A tryptophan in a surface loop is the most distinctive residue of this site on the target, secondary thiamine-phosphate synthase enzyme. The site also takes in an aspartate-rich stretch, a lysine on a strand and one face of a helix. The binder is a helical minibinder of 86 residues. All structures and binding effects described here are computed predictions, not laboratory measurements.

Target sequence: MSHYQTTLTVKTTGKCLHKITSKVASIVAQSGVERGLCTVFIRHTSASLMIQENADPDVLTDLSNFMKKLVPEDRSLYVHNAEGPDDMPAHIRSVLTKTSEQIPIDRGQLMLGTWQGIYLWEHRDRAHSRELVVHISGN

Starting binder: DPEDEEIGGPAVSRLRIVLIFRLIDALAKKLNATPRYVRDVVDYVQYVFRRYKGKVSKRVLRKVTMAIDNFIERVLIRQQAEAALQ

A model of the two together, with the target as the first chain:
């Protein structure tokens, strides 16, 4: 049993879904683990993680539009307003999605299906530098 | 929806479809791609063309482009993983 851990920094430019699959796969390759578990943990409360379809851009568009409708940036809905109109919505969107993802590893590869990508979901309007911890354990 | 309008006429769409499959084949050969990965992207692109009745629009091109990009990424990730285990 071995453990490999590193930090991945992703620069974002506003609300978007950033595909990070190849960056995580690179870290799996660096770990030398053939069979095990990859954990991705985002160290933020206003950005989150998602595994979702990586083939049809309409899926990402529909998810973004649905989330915008579901969690409006209406200040009258929230008591936490000190950090701008997008801050409390970003917290809510992060609660509704994932702070961590666990992906099995076999033959040195992430066991993602054909159409699965790993995404960082930036919920804030301004550019941010987002930190992820990638932990890999196994043989 | 303007994104669904055919770019050019039906003859141009048919030519684009042929060229897209030739591109996939050329990429598969150049990258020495796994046969399964080739089948996955070919099946998906065929599905997209059938779904849109062979009319190539901006939306169809975006779907096909993203699928080809995903195919390239999968091949490169696999090669990196295999090299790391050598």
């Amino acid at each position: 049993m071995s453990h490999y851990q590193t930090t991945l920094t992703v620069k974002t430019t506003g609300k978007c879904l950033h595909k990070i699959t190849s960056k995580v796969a690179s870290i799996v390759a660096q770990s030398g683990v053939e069979r095990g578990l990859c954990t991705v943990f985002i160290r933020h409360t206003s950005a989150s993680l998602m595994i979702q379809e990586n083939a049809d851009p309409d899926v990402l568009t529909d998810l973004s539009n649905f989330m915008k409708k579901l969690v409006p940036e209406d200040r009258s809905l929230y008591v936490h307003n000190a950090e701008g109109p997008d801050d409390m919505p970003a917290h809510i969107r992060s609660v509704l999605t994932k702070t961590s993802e666990q992906i099995p590893i076999d033959r040195g590869q992430l066991m993602l299906g054909t159409w699965q990508g790993i995404y960082l979901w930036e919920h804030r309007d301004r550019a941010h530098s987002r930190e992820l911890v990638v932990h890999i354990s196994g043989n | 929806d303007p994104e669904d309008e055919e770019i050019g006429g039906p003859a141009v769409s048919r030519l684009r479809i042929v060229l897209i499959f030739r591109l996939i084949d050329a990429l598969a050969k150049k990258l020495n791609a796994t046969p399964r990965y080739v089948r996955d992207v070919v099946d998906y692109v065929q599905y997209v063309f059938r779904r849109y009745k062979g009319k190539v629009s901006k939306r169809v091109l975006r779907k096909v482009t993203m699928a080809i990009d995903n195919f390239i990424e999968r091949v490169l990730i696999r090669q990196q993983a295999e090299a790391a285990l050598q």

The starting binder meets the target mainly through helix 3, with additional contacts from helix 2. Each mutant is made from, and compared with, the working design, meaning the best one so far.

The first mutant combines M66→L and E73→R, both in binder helix 3. M66 rests against target N54, A55 and P57, while E73 forms a salt bridge with target K19 and touches S22. If the binder is changed this way, it is predicted to bind far less strongly, so the pair is dropped. No reliable bound arrangement emerges. Arginine would face K19 with a like charge, and branched leucine may fit less easily than flexible methionine, but the two effects cannot be separated here.

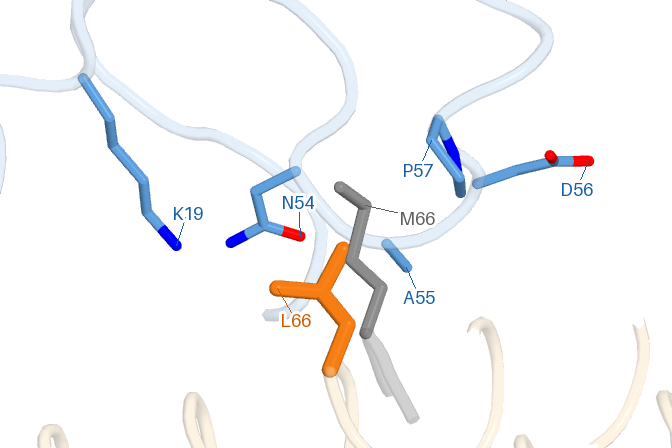
M66→L beside target N54, A55 and P57, with the old side chain in gray, the new one in orange and target residues in blue. These views use one predicted model apiece and draw its polar contacts as dashes; a bond that most other predictions lack is treated as absent in the text.

Y44→H changes a tyrosine in binder helix 2 that lies against target A55 and W115. Set against the working design, this mutant is predicted to bind far more weakly, and Y44 stays. Its position on the target becomes uncertain. The smaller, more polar histidine ring may cover the tryptophan less well, a loss that this particular design seems unable to absorb.

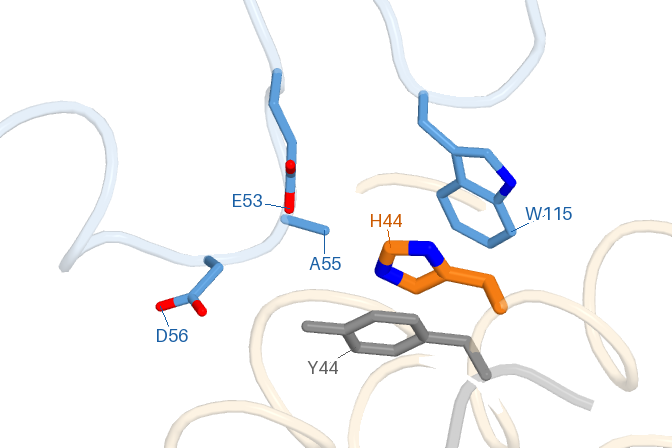
Y44→H with target A55 and W115.

K63→S and M66→D come together in helix 3. Binder K63 lies along target D56 and makes salt bridges to D56 and D58, and M66 covers target N54, A55 and P57. With these changes, the binder is expected to bind far less tightly, and neither is kept. The complex has no dependable structure. Removing a positive charge and adding a negative one near the target's aspartates is a plausible cause, though each change's share is unknown.

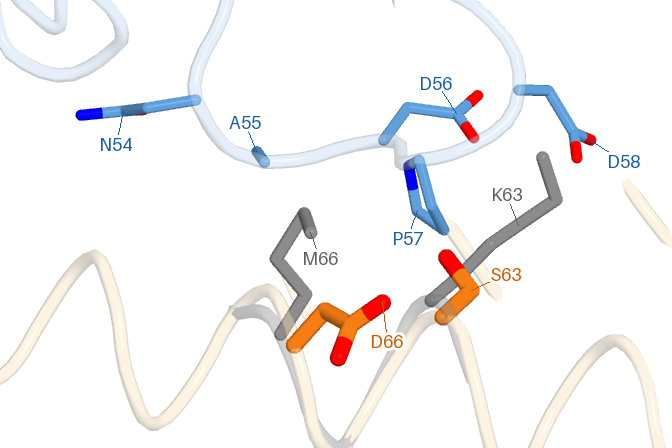
K63→S and M66→D, laid onto the earlier design's pose, with target N54 through D58.

D1→N alters the binder's first residue, which sits in a loop without lasting target contact. In the prediction, this mutant should bind about as avidly as the working design, which stays as it is. The asparagine is also clear of the target, so the lost charge probably has little to act on.

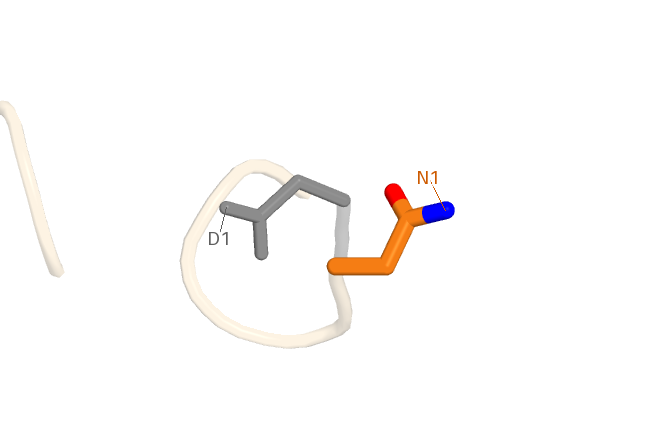
D1→N, with no target residue close enough to be drawn.

The next mutant pairs N70→H with E73→R in helix 3. Binder N70 sits against target N54 and hydrogen-bonds to it and to the backbone of T114, while E73 pairs with target K19. If the binder takes both changes, its predicted binding is far weaker, and they are discarded. It cannot be placed on the target with any certainty. Histidine may be too bulky between the two target loops, and arginine again opposes K19. Either could be responsible.

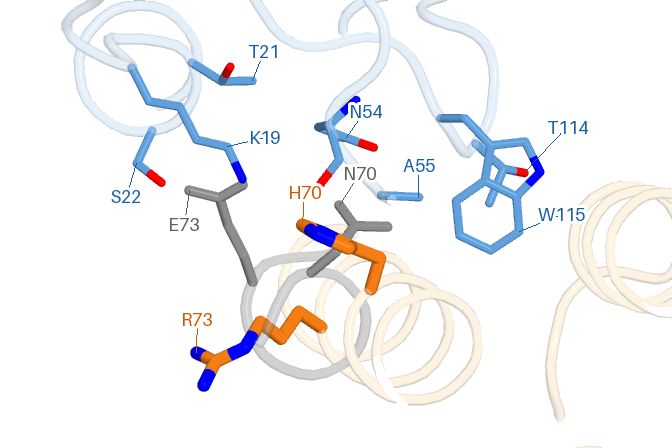
N70→H and E73→R with target K19, S22, N54, T114 and W115.

K63→E reverses the charge of the helix 3 lysine that bridges target D56 and D58. So, mutant versus working design: the mutant is predicted to bind far more weakly, and K63 stays. No trustworthy binding mode remains. Glutamate would put a carboxylate beside two others, probably turning attraction into repulsion. Because this change is made alone, it points directly to the importance of position 63.

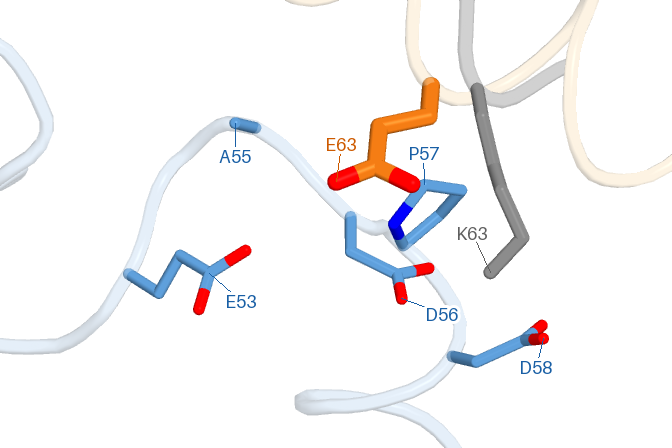
K63→E with target D56, P57 and D58.

R62→K and M66→L are neighbors on helix 3. Binder R62 only grazes target P57 and D58, whereas M66 sits firmly on N54, A55 and P57. With this pair, the binder is expected to bind less tightly, and the working design stands. K62 has no lasting contact, L66 touches the same residues as methionine, and binder R74 loses its contact with target T114. Leucine's branched shape may shift the helix, although the lysine could also contribute.

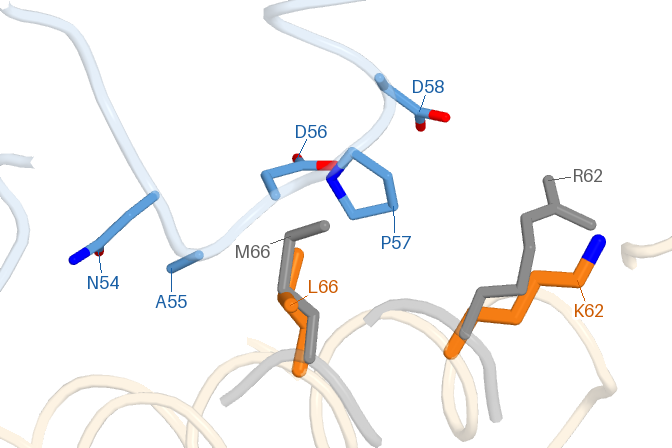
M66→L and R62→K with target N54, A55, P57 and D58.

I7→L exchanges isomers in a binder loop that makes no persistent contact with the target. The mutant should show about the same predicted avidity as the working design, and it is not adopted. Leucine stays off the interface too, which likely explains the lack of effect.

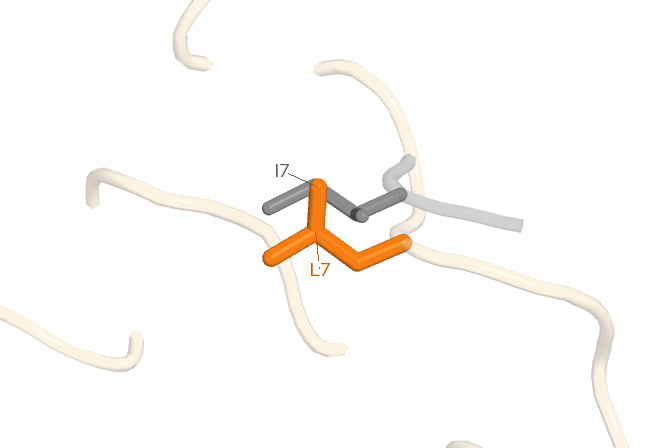
I7→L, with no target residue near enough to appear.

R78→S shortens a helix 3 arginine that leans on target Q109. If the binder is changed in this way, it is predicted to bind about as strongly, so R78 remains. Serine makes a hydrogen bond to Q109 in place of the packing contact. One modest interaction appears to substitute for another, suggesting that neither length nor positive charge is essential here.

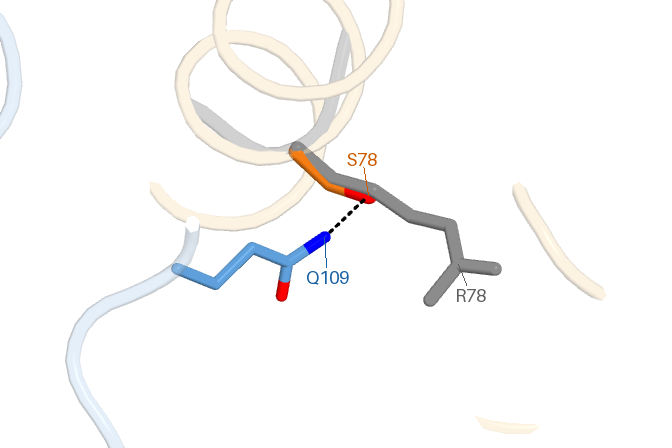
R78→S with target Q109.

Y37→E and K53→N form the next mutant. Binder Y37, in helix 2, just brushes target Q109, and binder K53 lies in a loop with no regular target contact. Against the working design, the mutant is predicted to bind tighter, and it becomes the new working design. Neither new residue holds a contact with the target, although binder A81 now meets Q109. The contacts do not really explain the gain. An effect on the binder's fold or overall charge is possible, and neither change can be credited alone.

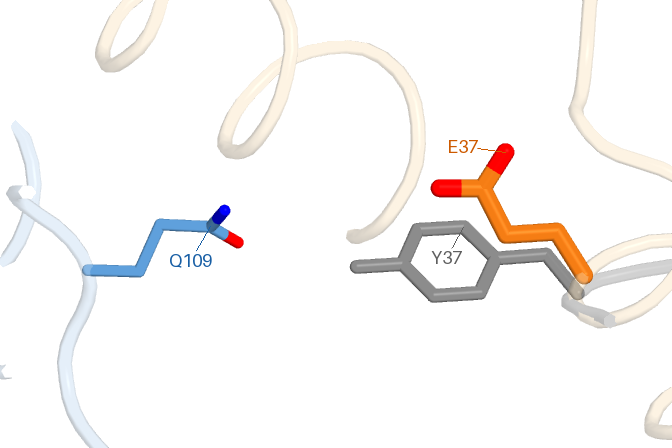
Y37→E with target Q109.

Y44→H is now tested in the design carrying E37 and N53, where the tyrosine still lies on target A55 and W115. With this change, the binder is expected to bind about as tightly, and Y44 is retained. Histidine keeps both contacts. The same change was very costly in the starting binder, so tolerance depends on the rest of the sequence. A more secure interface may be able to make do with the smaller ring.

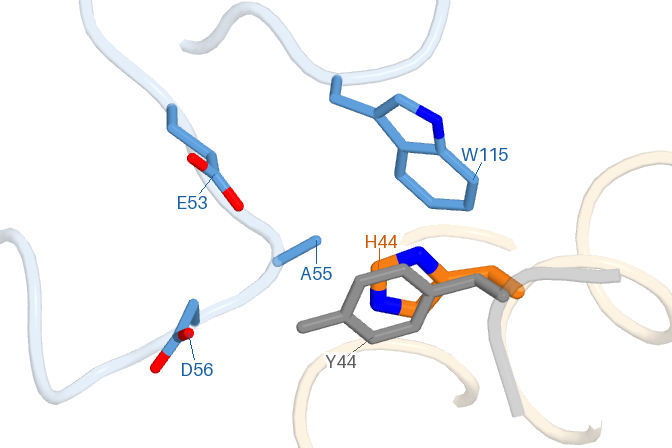
Y44→H with target E53, A55, D56 and W115.

R16→L replaces a charged residue with a hydrophobic one in binder helix 1, where the arginine has no sustained target contact. As modelled, the mutant should bind as avidly as the working design, or nearly so, and is not carried forward. Leucine finds no partner on the target either, consistent with a position outside the interface.

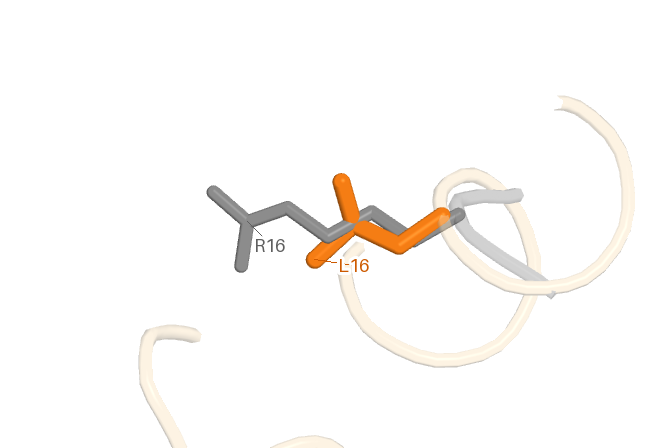
R16→L, with no target residue within drawing range.

R62→K, this time alone, changes the helix 3 arginine that skims target P57 and D58. If the binder carries lysine here, its predicted binding is about as strong, and R62 stays. K62 lightly touches only P57, and binder N70 loses its hydrogen bond to the target T114 backbone without evident cost. This suggests that leucine was the larger problem in the earlier pairing with M66→L, though the background has since changed.

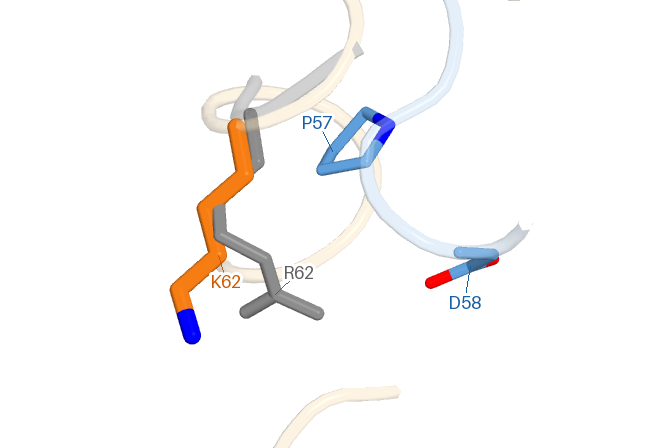
R62→K with target P57 and D58.

M66→S puts a small polar side chain in helix 3 where methionine covers target N54, A55 and P57. So, mutant versus working design: the mutant is predicted to bind tighter, and S66 is carried forward. Serine hydrogen-bonds to the backbone of N54 and A55 while still touching P57. Binder V41 and A67 now reach target W115, and R62 settles against P57. Binder N70 gives up its bond to the T114 backbone, and E73 its contact with target S22.

The likely reason is that this loop offers backbone groups to a short hydrogen-bonding partner, and removing bulk lets the helices approach W115. That fits the earlier mutants at this position: leucine has no polar group, and aspartate brings negative charge to an acidic patch.

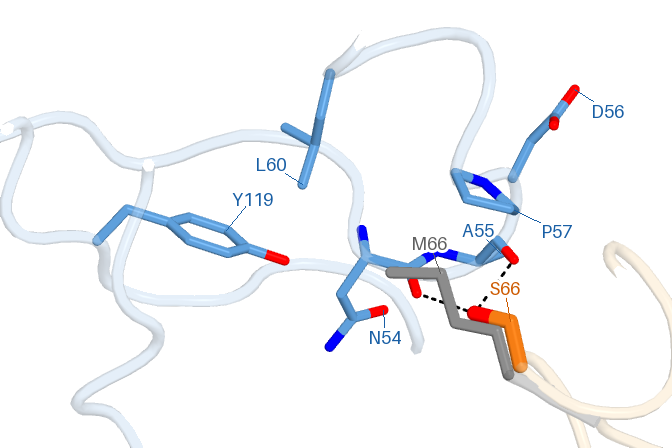
M66→S with target N54, A55, D56 and P57.

Q80→E adds a charge to a helix 3 residue that hydrogen-bonds to target S26 and rests on S26 and A29. With glutamate, the binder is expected to bind just about as tightly, and Q80 is kept. All of these contacts persist. The two side chains are similar in shape and both can accept a hydrogen bond from serine, which is probably what matters here.

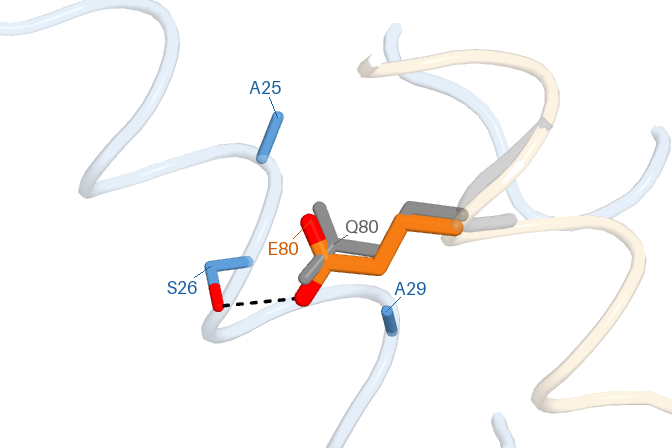
Q80→E with target A25, S26 and A29.

E73→H and R78→K are combined in helix 3. Binder E73 holds the salt bridge to target K19, and R78 lies against target Q109. The prediction is that this mutant should bind far less avidly than the working design, and it is set aside. H73 loses the bridge and only grazes S22, while K78 still rests on Q109. Binder V41 and A67 also come away from target W115. Since position 78 tolerated serine earlier, the lost salt bridge is the likelier cause, although no mutant changes E73 alone.

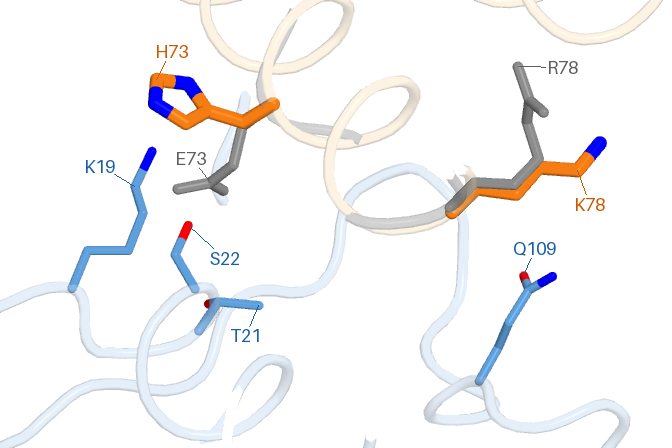
E73→H and R78→K with target K19, S22 and Q109.

N70→S shortens a helix 3 asparagine that, in the working design, hydrogen-bonds to target K19, to N54 and to the N54 backbone, and lies against N54 and W115. If the binder takes this change, it is predicted to bind more strongly, and S70 is kept. Serine preserves the backbone bond and the packing against N54 and W115, but gives up the other hydrogen bonds. A smaller residue may simply fit better here, which agrees with the poor result for the mutant containing histidine at this position.

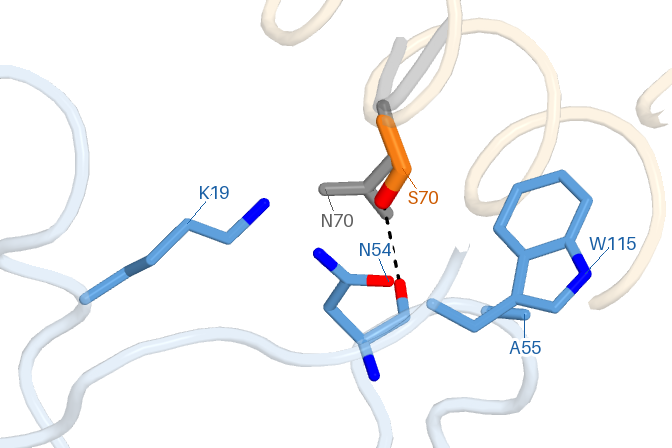
N70→S with target K19, N54, A55 and W115.

The best design overall carries Y37→E, K53→N, M66→S and N70→S. It is predicted to bind far more strongly than the starting binder, and its modelled interface is well defined.

Final binder: DPEDEEIGGPAVSRLRIVLIFRLIDALAKKLNATPREVRDVVDYVQYVFRRYNGKVSKRVLRKVTSAIDSFIERVLIRQQAEAALQ

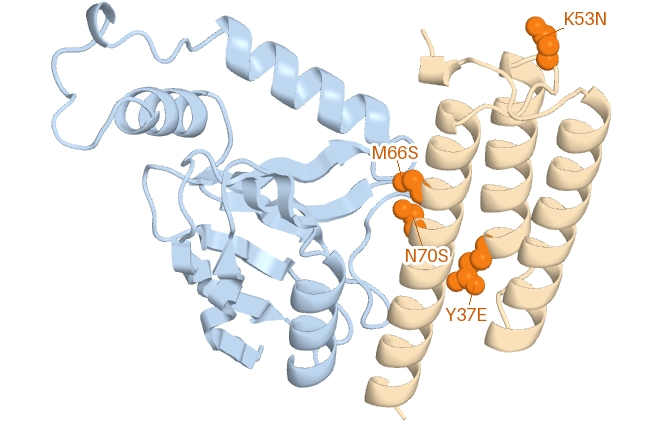
The whole final complex, with the target in pale blue, the binder in pale orange and the side chains that differ from the start as orange spheres.

The predictions favor small hydroxyl-bearing side chains at binder positions 66 and 70, where they can bond to the target backbone at N54 and A55. Around them, binder V41, Y44, A67 and S70 gather on target W115. Tyrosine is the safer choice at 44, since histidine is tolerated in only one of the two backgrounds tested.

The predictions also favor complementary charges on either side of this center: binder K63, joined by R59 and R62, facing the D56 and D58 patch of the target, and binder E73 facing target K19. Binder D40 and R74 hold target T114, and I77 covers T21, S22 and A25, though none of those binder positions is varied. Position 80 accepts glutamine or glutamate, and 78 appears permissive. E37 and N53 are favored as a pair, for reasons that remain unclear.

The clearest thing to avoid is negative charge facing the target's aspartates. Mutants that replace E73, or put leucine at 66 or histidine at 70, also have weaker predicted binding, although each of those changes is tested only alongside another.